User: What does a small helical protein need in order to hold a surface where greasy side chains sit among charges of both signs? Grease wants to be covered, while charges want partners or water. The target is the putative HTH-type transcriptional regulator YtcD, a bacterial protein, and the binder is a 90-residue minibinder. Here are the two sequences.
Target: MTQQERSMFNCPVEATLSLIGGKYKPIILWHLIKEPLHYMELQRLIPGATPKMLSQQLRGLETSGMISREVIPEKPPRTIYSLTEFGTSIIPVLDVMCTWGTDYLNGLNVKTPCQKQERG
Starting design: SEAEKRQKKLLVKYAEAYYRAVKMIVENFGKKGRNEAEKYLKKAKKREKKVKEMAKANKSNEEIKAETKKLVKVLEKLLKLQKKRAKAEQ

In silico complex, binder last:
């Protein structure tokens, strides 16, 4: 990362987006809260993502330190992804996104599997 | 000030989010690990409740942040247990 990149956020939202910006990054992080997941489990949970896009988003999250990746030596080899301690720091943001989205969808009379379980 | 009042509301939201994360993790544990995991759920609820009480009592934002950090530590310990268990089970 260049010095320019480290110093050029015009507002804090840009810093947040540098970590979780992208179509699927927040969705991947959300699913990983409950448990570590293998690549194929993430693919099934996010069927709208092409394999190339899912892999790119996972690499980005790994590079930024939000998730860790472990290769399990099986036939064929499997990868498992989990949140890091740094990754867990974003949970309040993900929770607010889910709460806001739930309220929005309730206004449209729609429910999704992503609905939060507990009312605060 | 209004800024401090808004910050206090946000800190409560953070505690609620961290508690919900602990609950999601504990509920995802199988029978074998549930008893150990459930002690973390109890600790997390106690810390969340304390944060809410401190906010209602108009405690300083620094005091409320410190209590929220205790809840984050409960979550971090639970995540270590979760990762260890997931690795053993594949």
């Amino acid at each position: 990362m260049t010095q320019q990149e480290r110093s050029m956020f015009n507002c804090p939202v840009e810093a947040t987006l540098s970590l979780i910006g992208g179509k699927y990054k927040p969705i991947i992080l959300w699913h990983l809260i409950k448990e570590p997941l293998h690549y194929m489990e993430l693919q099934r949970l996010i069927p709208g993502a092409t394999p190339k896009m899912l892999s790119q988003q996972l690499r980005g999250l790994e590079t930024s330190g939000m998730i860790s990746r472990e290769v399990i030596p099986e036939k064929p080899p499997r990868t498992i992804y989990s949140l890091t301690e740094f990754g867990t720091s974003i949970i309040p943001v993900l929770d607010v996104m889910c709460t806001w989205g739930t309220d929005y969808l309730n206004g449209l009379n729609v429910k999704t599997p992503c609905q939060k379980q507990e009312r605060g | 000030s209004e800024a401090e009042k808004r910050q206090k509301k946000l800190l409560v939201k953070y505690a609620e989010a961290y508690y919900r994360a602990v609950k999601m993790i504990v509920e995802n544990f199988g029978k074998k690990g549930r008893n150990e995991a459930e002690k973390y759920l109890k600790k997390a609820k106690k810390r969340e409740k304390k944060v809410k009480e401190m906010a209602k009592a108009n405690k300083s934002n620094e005091e409320i942040k410190a209590e929220t950090k205790k809840l984050v530590k409960v979550l971090e310990k639970l995540l270590k247990l979760q990762k260890k268990r997931a690795k053993a089970e594949q």

Advisor: That is the problem in a nutshell. The site offers isoleucines, leucines, a tryptophan and prolines, with lysine, arginine, glutamate and aspartate between them. One caution first: every structure and every binding effect we discuss is a computer's prediction, not a measurement. The starting design has no trustworthy predicted placement on the target, so at the outset there are no contacts to reason from.

User: Then take helix 1 of the binder first. What's the binding outcome of A21->T, which adds a little bulk and a hydroxyl?

Advisor: A predicted reduction. The contacts can't say why, since neither version is placed with confidence. The starting design remains the working design.

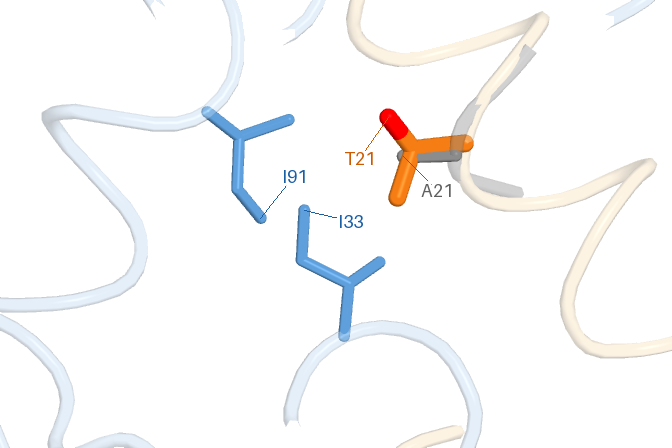
Close-up of A21->T, with the old side chain in gray, the new one in orange and the target's I33 and I91 in blue. Throughout, dashed lines are the polar contacts of just the one model drawn; the text goes by what most predictions agree on, which may be fewer bonds.

User: Next, helix 3 of the binder. Is the K87->L variant better, worse, or the same as the working design? It swaps a charged chain for a greasy one.

Advisor: Better, according to the prediction. The binder now has a readable pose, in which L87 rests against the target's I80. The likely reason is that leucine suits a greasy neighbor better than a charged lysine does. L87 is carried forward.

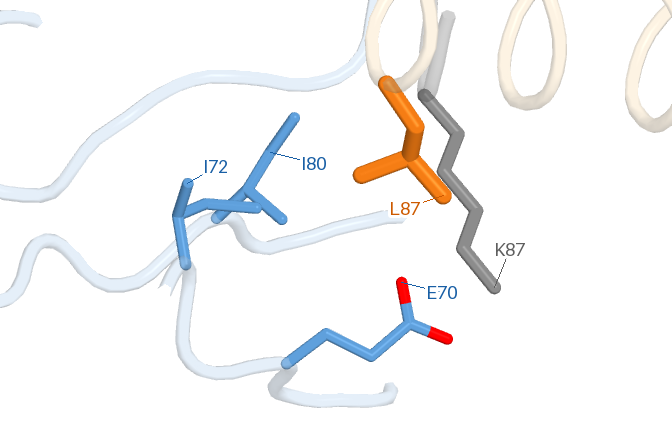
Close-up of K87->L with the target's E70, I72 and I80.

User: With L87 in place, explain what K83->N does. That turns a long, positive side chain into a short, neutral one.

Advisor: It impairs binding, by prediction. In the working design, K83 pairs with the target's E70 in a salt bridge, hydrogen-bonds to S68 and S82, and lies against P36 and S82. N83 has no reliable placement. Asparagine has neither the charge nor the length of lysine, which probably costs it those contacts. K83 stays.

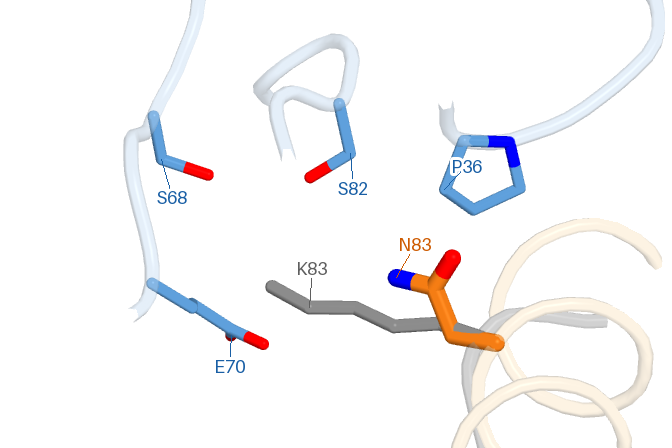
Close-up of K83->N with the target's P36, S68, E70 and S82.

User: What about two mutations together on helix 3, L75->Y and L79->V? One side chain grows and the other shrinks.

Advisor: A predicted reduction. L75 only grazes the target's T88 and I91, and L79 does little more at I33 and T88. With the pair changed, neither contact can be read confidently. Tyrosine may be too bulky or valine too short, but this round can't separate them. Both leucines stay.

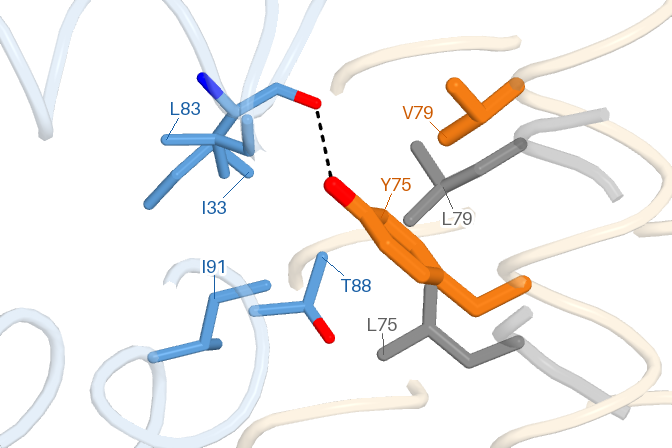
Close-up of L75->Y and L79->V with the target's I33, L83, T88 and I91.

User: Back to helix 1. Is R20->H with A21->L better, worse, or the same?

Advisor: Far worse, the model predicts. R20 forms a salt bridge with the target's D95, while A21 packs against I91. The double variant has no dependable pose. Histidine is shorter than arginine and often uncharged, so the loss of that ion pair is a plausible cause, though the larger leucine may also contribute. Neither mutation is kept.

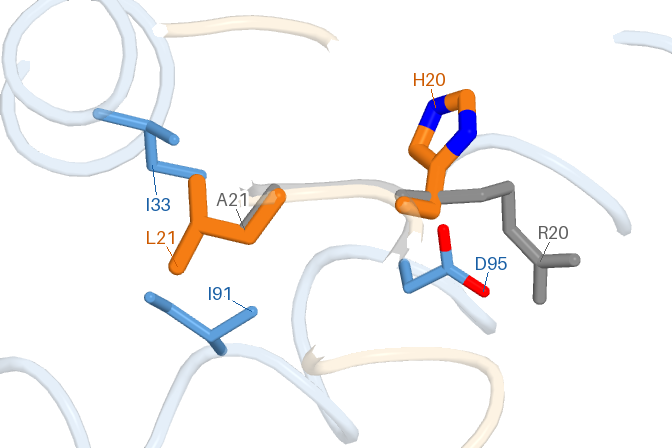
Close-up of R20->H and A21->L, laid onto the earlier design's pose, with the target's I33, I91 and D95.

User: Suppose R20 becomes glutamine instead, and K83 becomes methionine. What does R20->Q with K83->M do to binding?

Advisor: It impairs predicted binding severely. Each mutation removes a positive charge that has an acidic partner: D95 for R20 and E70 for K83. Losing both ion pairs is a reasonable explanation, but the round doesn't show which matters more. The working design keeps R20 and K83.

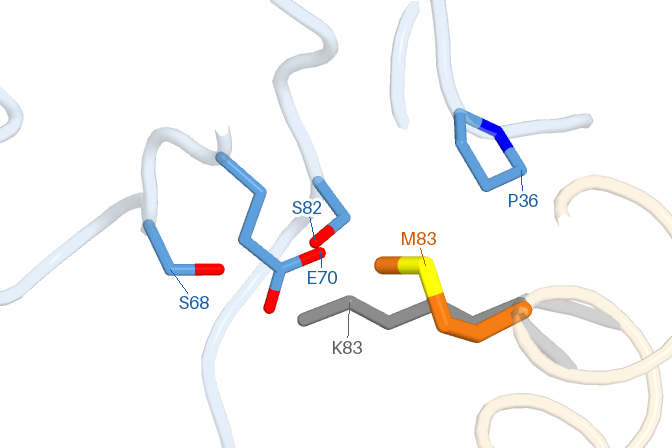
Close-up of K83->M, laid onto the earlier design's pose, with the target's P36, S68, E70 and S82.

User: And K83->L with Q90->N? Position 90 is in the loop at the binder's end.

Advisor: No meaningful shift is predicted. L83 gives up the salt bridge and hydrogen bonds but still packs on P36. Q90 had packed on I72 and hydrogen-bonded to R78; N90 makes only faint contacts there, while L87 newly reaches I72. Perhaps the greasy contacts offset the lost polar ones. Without a gain, the working design stands.

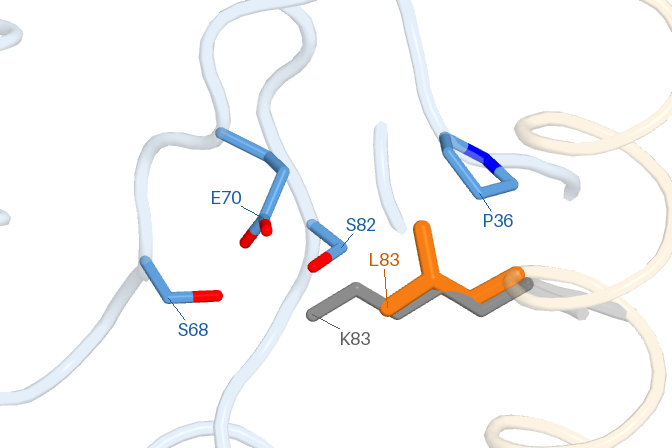
Close-up of K83->L with the target's P36, S68, E70 and S82.

User: Let me try K83->P with L87->I, both on helix 3. Better, worse, or the same?

Advisor: Worse, as predicted. The contacts of K83 and the packing of L87 on I80 are no longer seen with confidence. Proline tends to disrupt a helix, so it is a natural suspect. The isoleucine was never tested alone, so its share is unknown. K83 and L87 remain.

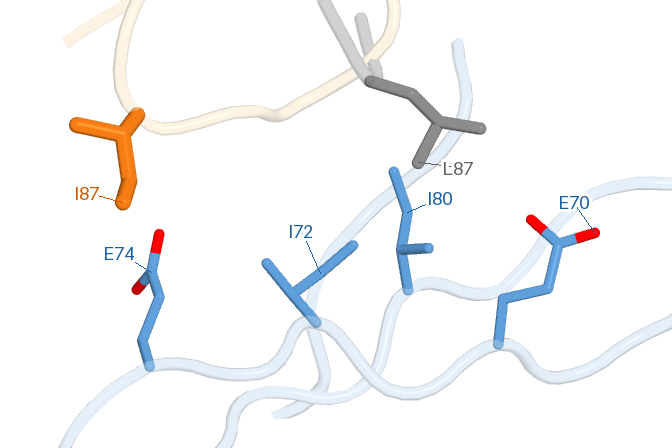
Close-up of L87->I, laid onto the earlier design's pose, with the target's E70, I72, E74 and I80.

User: Explain what I25->L and K83->F do together. One is a subtle reshaping on helix 1, the other puts an aromatic ring on helix 3.

Advisor: They impair binding by a wide margin in the prediction. I25 has only marginal contact with I33 and K34, whereas K83 has its full set of partners. Phenylalanine can't form the salt bridge with E70, a likely part of the loss, though I25->L isn't cleared. Neither is adopted.

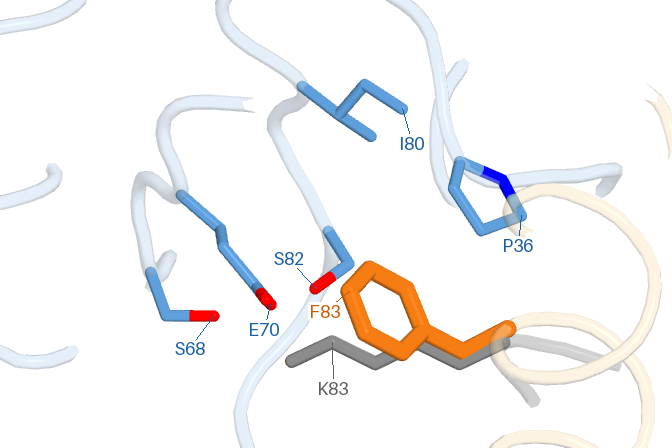
Close-up of K83->F with the target's P36, S68, E70, I80 and S82.

User: What's the binding outcome of A21->E, on its own this time?

Advisor: A large predicted reduction. A21 packs on the target's I91, and the glutamate variant loses any confident placement. A longer, negatively charged side chain is a poor match for isoleucine, which probably explains it. A21 stays.

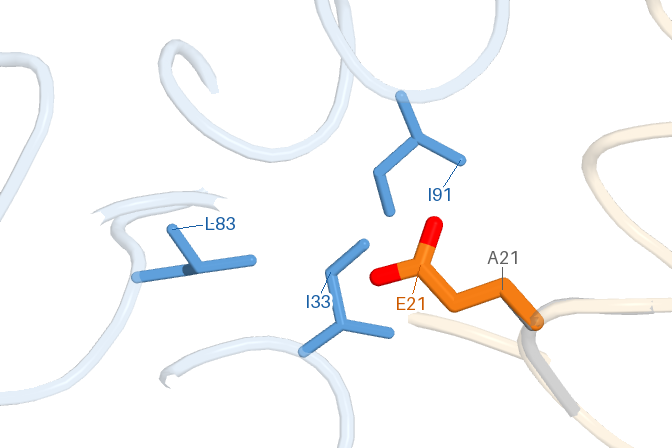
Close-up of A21->E, laid onto the earlier design's pose, with the target's I33, L83 and I91.

User: Is Y18->T better, worse, or the same? It replaces an aromatic ring with a small polar side chain.

Advisor: Far worse, by prediction. Y18 covers I91 and P92, and T18 has no dependable pose. Threonine is much smaller and has no ring, so it likely leaves that greasy patch exposed. This is a single mutation, so the predicted loss belongs to it alone. Y18 is retained.

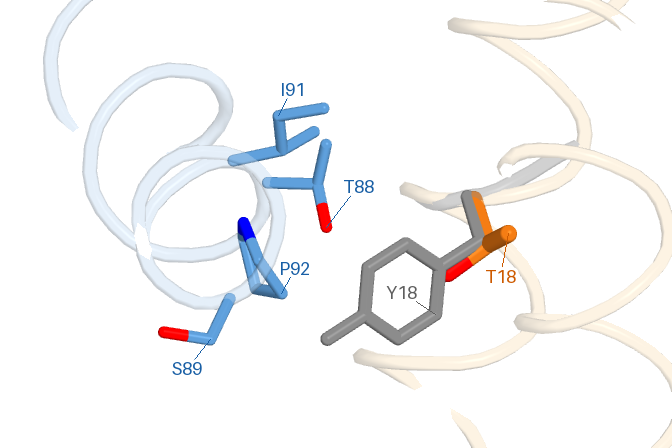
Close-up of Y18->T, laid onto the earlier design's pose, with the target's T88, S89, I91 and P92.

User: What do A17->E and K83->R do as a pair? The first adds a negative charge, the second keeps a positive one.

Advisor: They impair predicted binding strongly. A17 sits against P92 and D95, so a glutamate there would bring negative charge near an aspartate, a likely source of repulsion. Arginine keeps lysine's charge but not its shape, and its effect can't be isolated here. Both original residues stay.

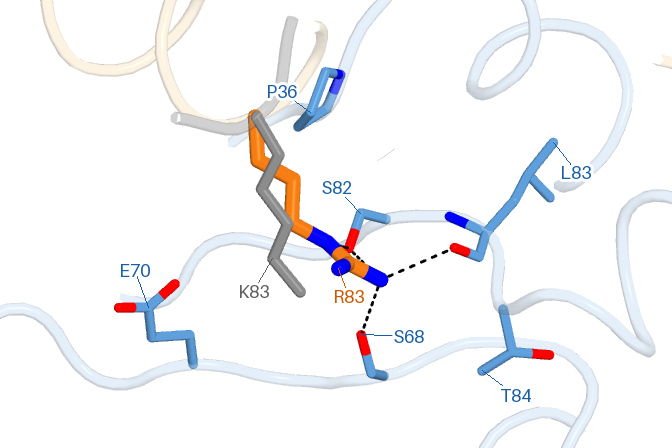
Close-up of K83->R with the target's P36, S68, E70, S82, L83 and T84.

User: Now L75->V with Q90->R. What's the outcome?

Advisor: No meaningful shift, the model suggests. V75 keeps the same light touch on T88 and I91. R90 gains a salt bridge with the target's E41 but sits close to R78, another positive charge. That attraction and repulsion may roughly cancel. The working design is unchanged.

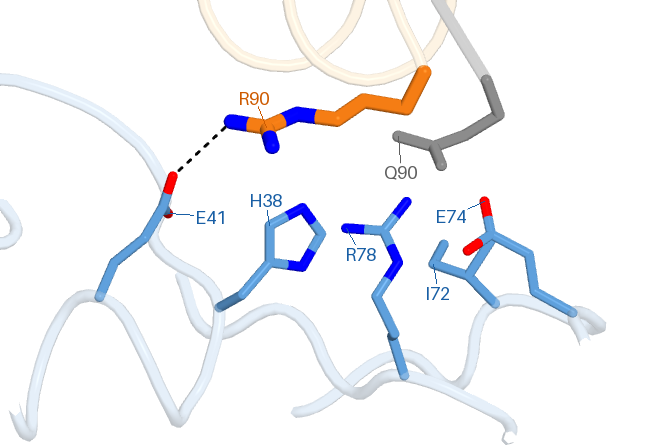
Close-up of Q90->R with the target's H38, E41, I72, E74 and R78.

User: Two more on helix 3: is L79->M with Q82->N better, worse, or the same?

Advisor: Better, and by a large predicted margin. M79 now packs on I33, L83 and T88, where L79 had only slight contact. N82 keeps the side-chain hydrogen bond to the backbone of K34 and the packing on E35, but gives up P36. Nearby, N28 now packs on K34 and L75 on T88, while K83 loses its hydrogen bond to S82. Methionine's longer, flexible chain probably helps it reach more of the greasy surface, though the pair was tested only together. Both mutations join L87 in the working design.

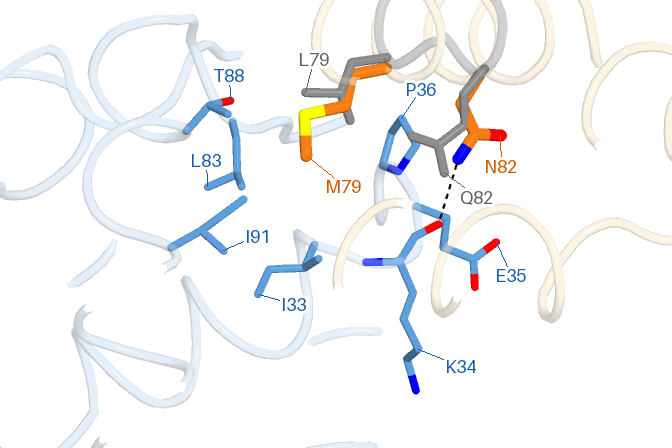
Close-up of L79->M and Q82->N with the target's I33, K34, E35, P36, L83, T88 and I91.

User: From that new base, explain what E76->N and A86->Y do. One removes a negative charge, the other adds a large ring with a hydroxyl.

Advisor: Together they enhance predicted binding. E76 had sat near the target's E85, like charge facing like; N76 keeps the packing without the charge. A86 touched only P36, while Y86 packs on E35 and P36 and hydrogen-bonds to E41 and to the backbone of H38. The binder's R85 also gains a salt bridge with E35, although K83 loses its hydrogen bond to S68. Less repulsion and a larger aromatic contact could both contribute; the round can't divide the credit. Both are carried forward.

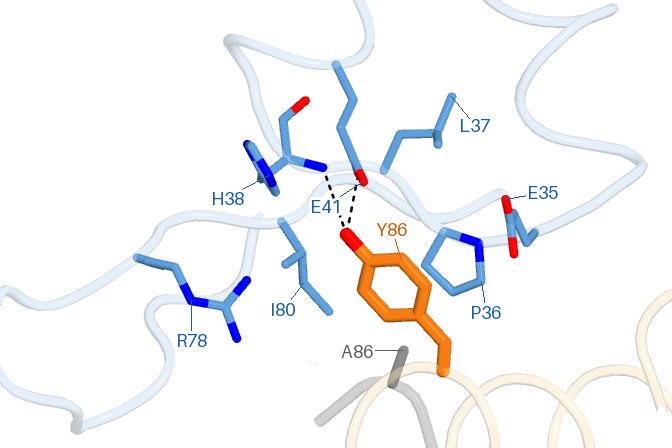
Close-up of A86->Y with the target's E35, P36, L37, H38, E41, R78 and I80.

User: What's the binding outcome of Y14->A with A17->S on helix 1?

Advisor: No meaningful shift in the prediction. A14 still packs on P92, as Y14 did. S17 keeps its contacts with P92 and D95 and adds a hydrogen bond to D95, but M79 no longer packs on L83. The small gain and loss may balance. The working design keeps Y14 and A17.

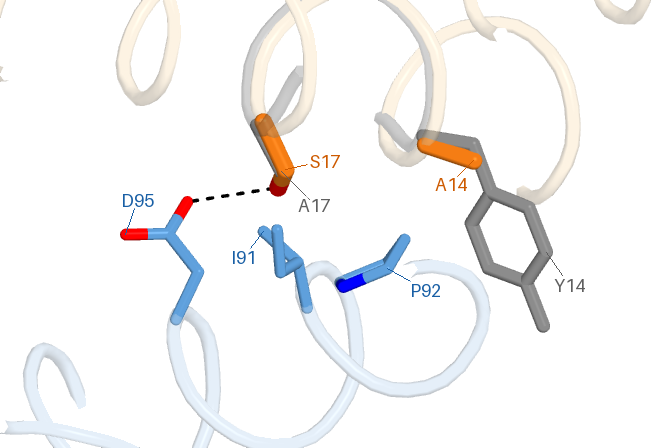
Close-up of Y14->A and A17->S with the target's I91, P92 and D95.

User: And A17->S alone?

Advisor: The same as the working design, by prediction. The new hydrogen bond to D95 appears again, and so does the lost contact between M79 and L83. Serine is small enough to fit where alanine did, but its extra polar contact brings no predicted benefit. A17 stays.

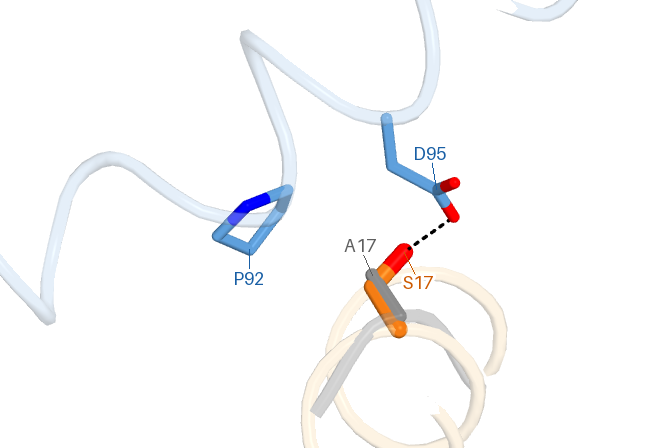
Close-up of A17->S with the target's P92 and D95.

User: What does Y14->A do when it is joined by Q90->N?

Advisor: It leaves predicted binding unchanged. A14 again holds its contact with P92. Q90's hydrogen bond to R78 is replaced by one from N90's backbone, so a link to R78 survives. That probably explains why little changes. Neither mutation is adopted.

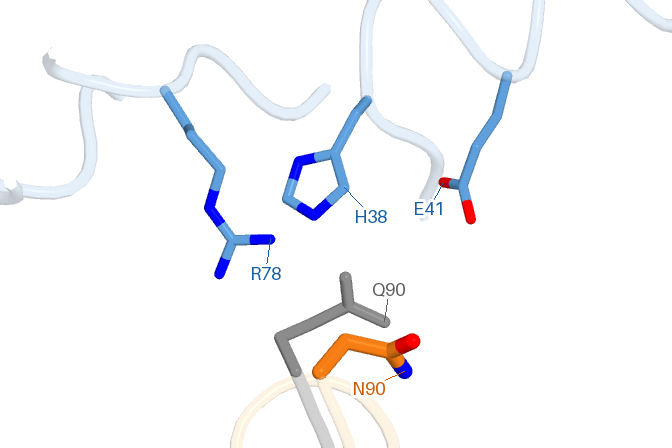
Close-up of Q90->N with the target's H38, E41 and R78.

User: So where does the working design end up?

Advisor: The best design overall carries K87->L, L79->M, Q82->N, E76->N and A86->Y, and its predicted binding is far better than the start's.
Final design: SEAEKRQKKLLVKYAEAYYRAVKMIVENFGKKGRNEAEKYLKKAKKREKKVKEMAKANKSNEEIKAETKKLVKVLNKLMKLNKKRYLAEQ

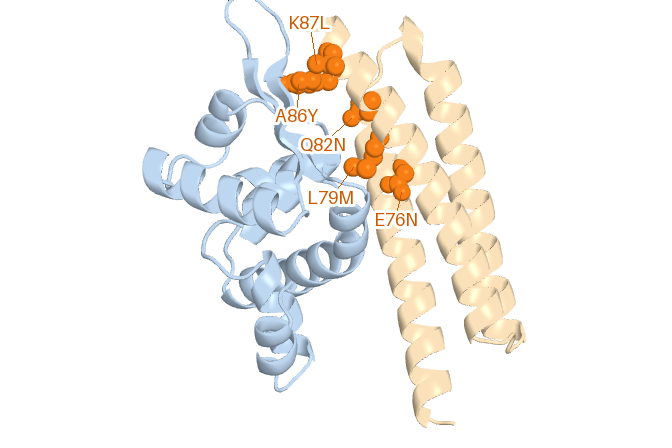
The whole final complex, with the target in pale blue, the binder in pale orange and the side chains that differ from the start as orange spheres.

User: What, then, does this target want from a binder?

Advisor: The predictions favor two helices with different jobs. On helix 1, position 18 wants an aromatic ring over I91 and P92; threonine fares far worse. Position 21 wants to stay small beside I91: glutamate is strongly disfavored, and leucine fails in a pair. Position 17 accepts alanine or serine, but glutamate near D95 looks risky, though it was tested only alongside K83->R. Position 20 favors arginine to pair with D95, since both replacements fail, each with a partner mutation. Y14 can shrink to alanine at no predicted cost.

On helix 3, positions 79 and 87 want flexible, greasy chains: methionine toward I33, L83 and T88, and leucine toward I72 and I80. Position 83 favors lysine, which pairs with E70. Asparagine alone is worse there, yet leucine is tolerated alongside Q90->N, so the charge isn't strictly essential. Asparagine at 82 keeps the bond to K34's backbone, and tyrosine at 86 reaches E35, P36, H38 and E41, but each arrived with another mutation. Near E85, a neutral residue at 76 seems wiser than an acidic one. The loop at 90 is forgiving.

In short, cover the grease with side chains that fit, give charges opposite partners, and avoid placing acid beside acid or proline within a contact helix.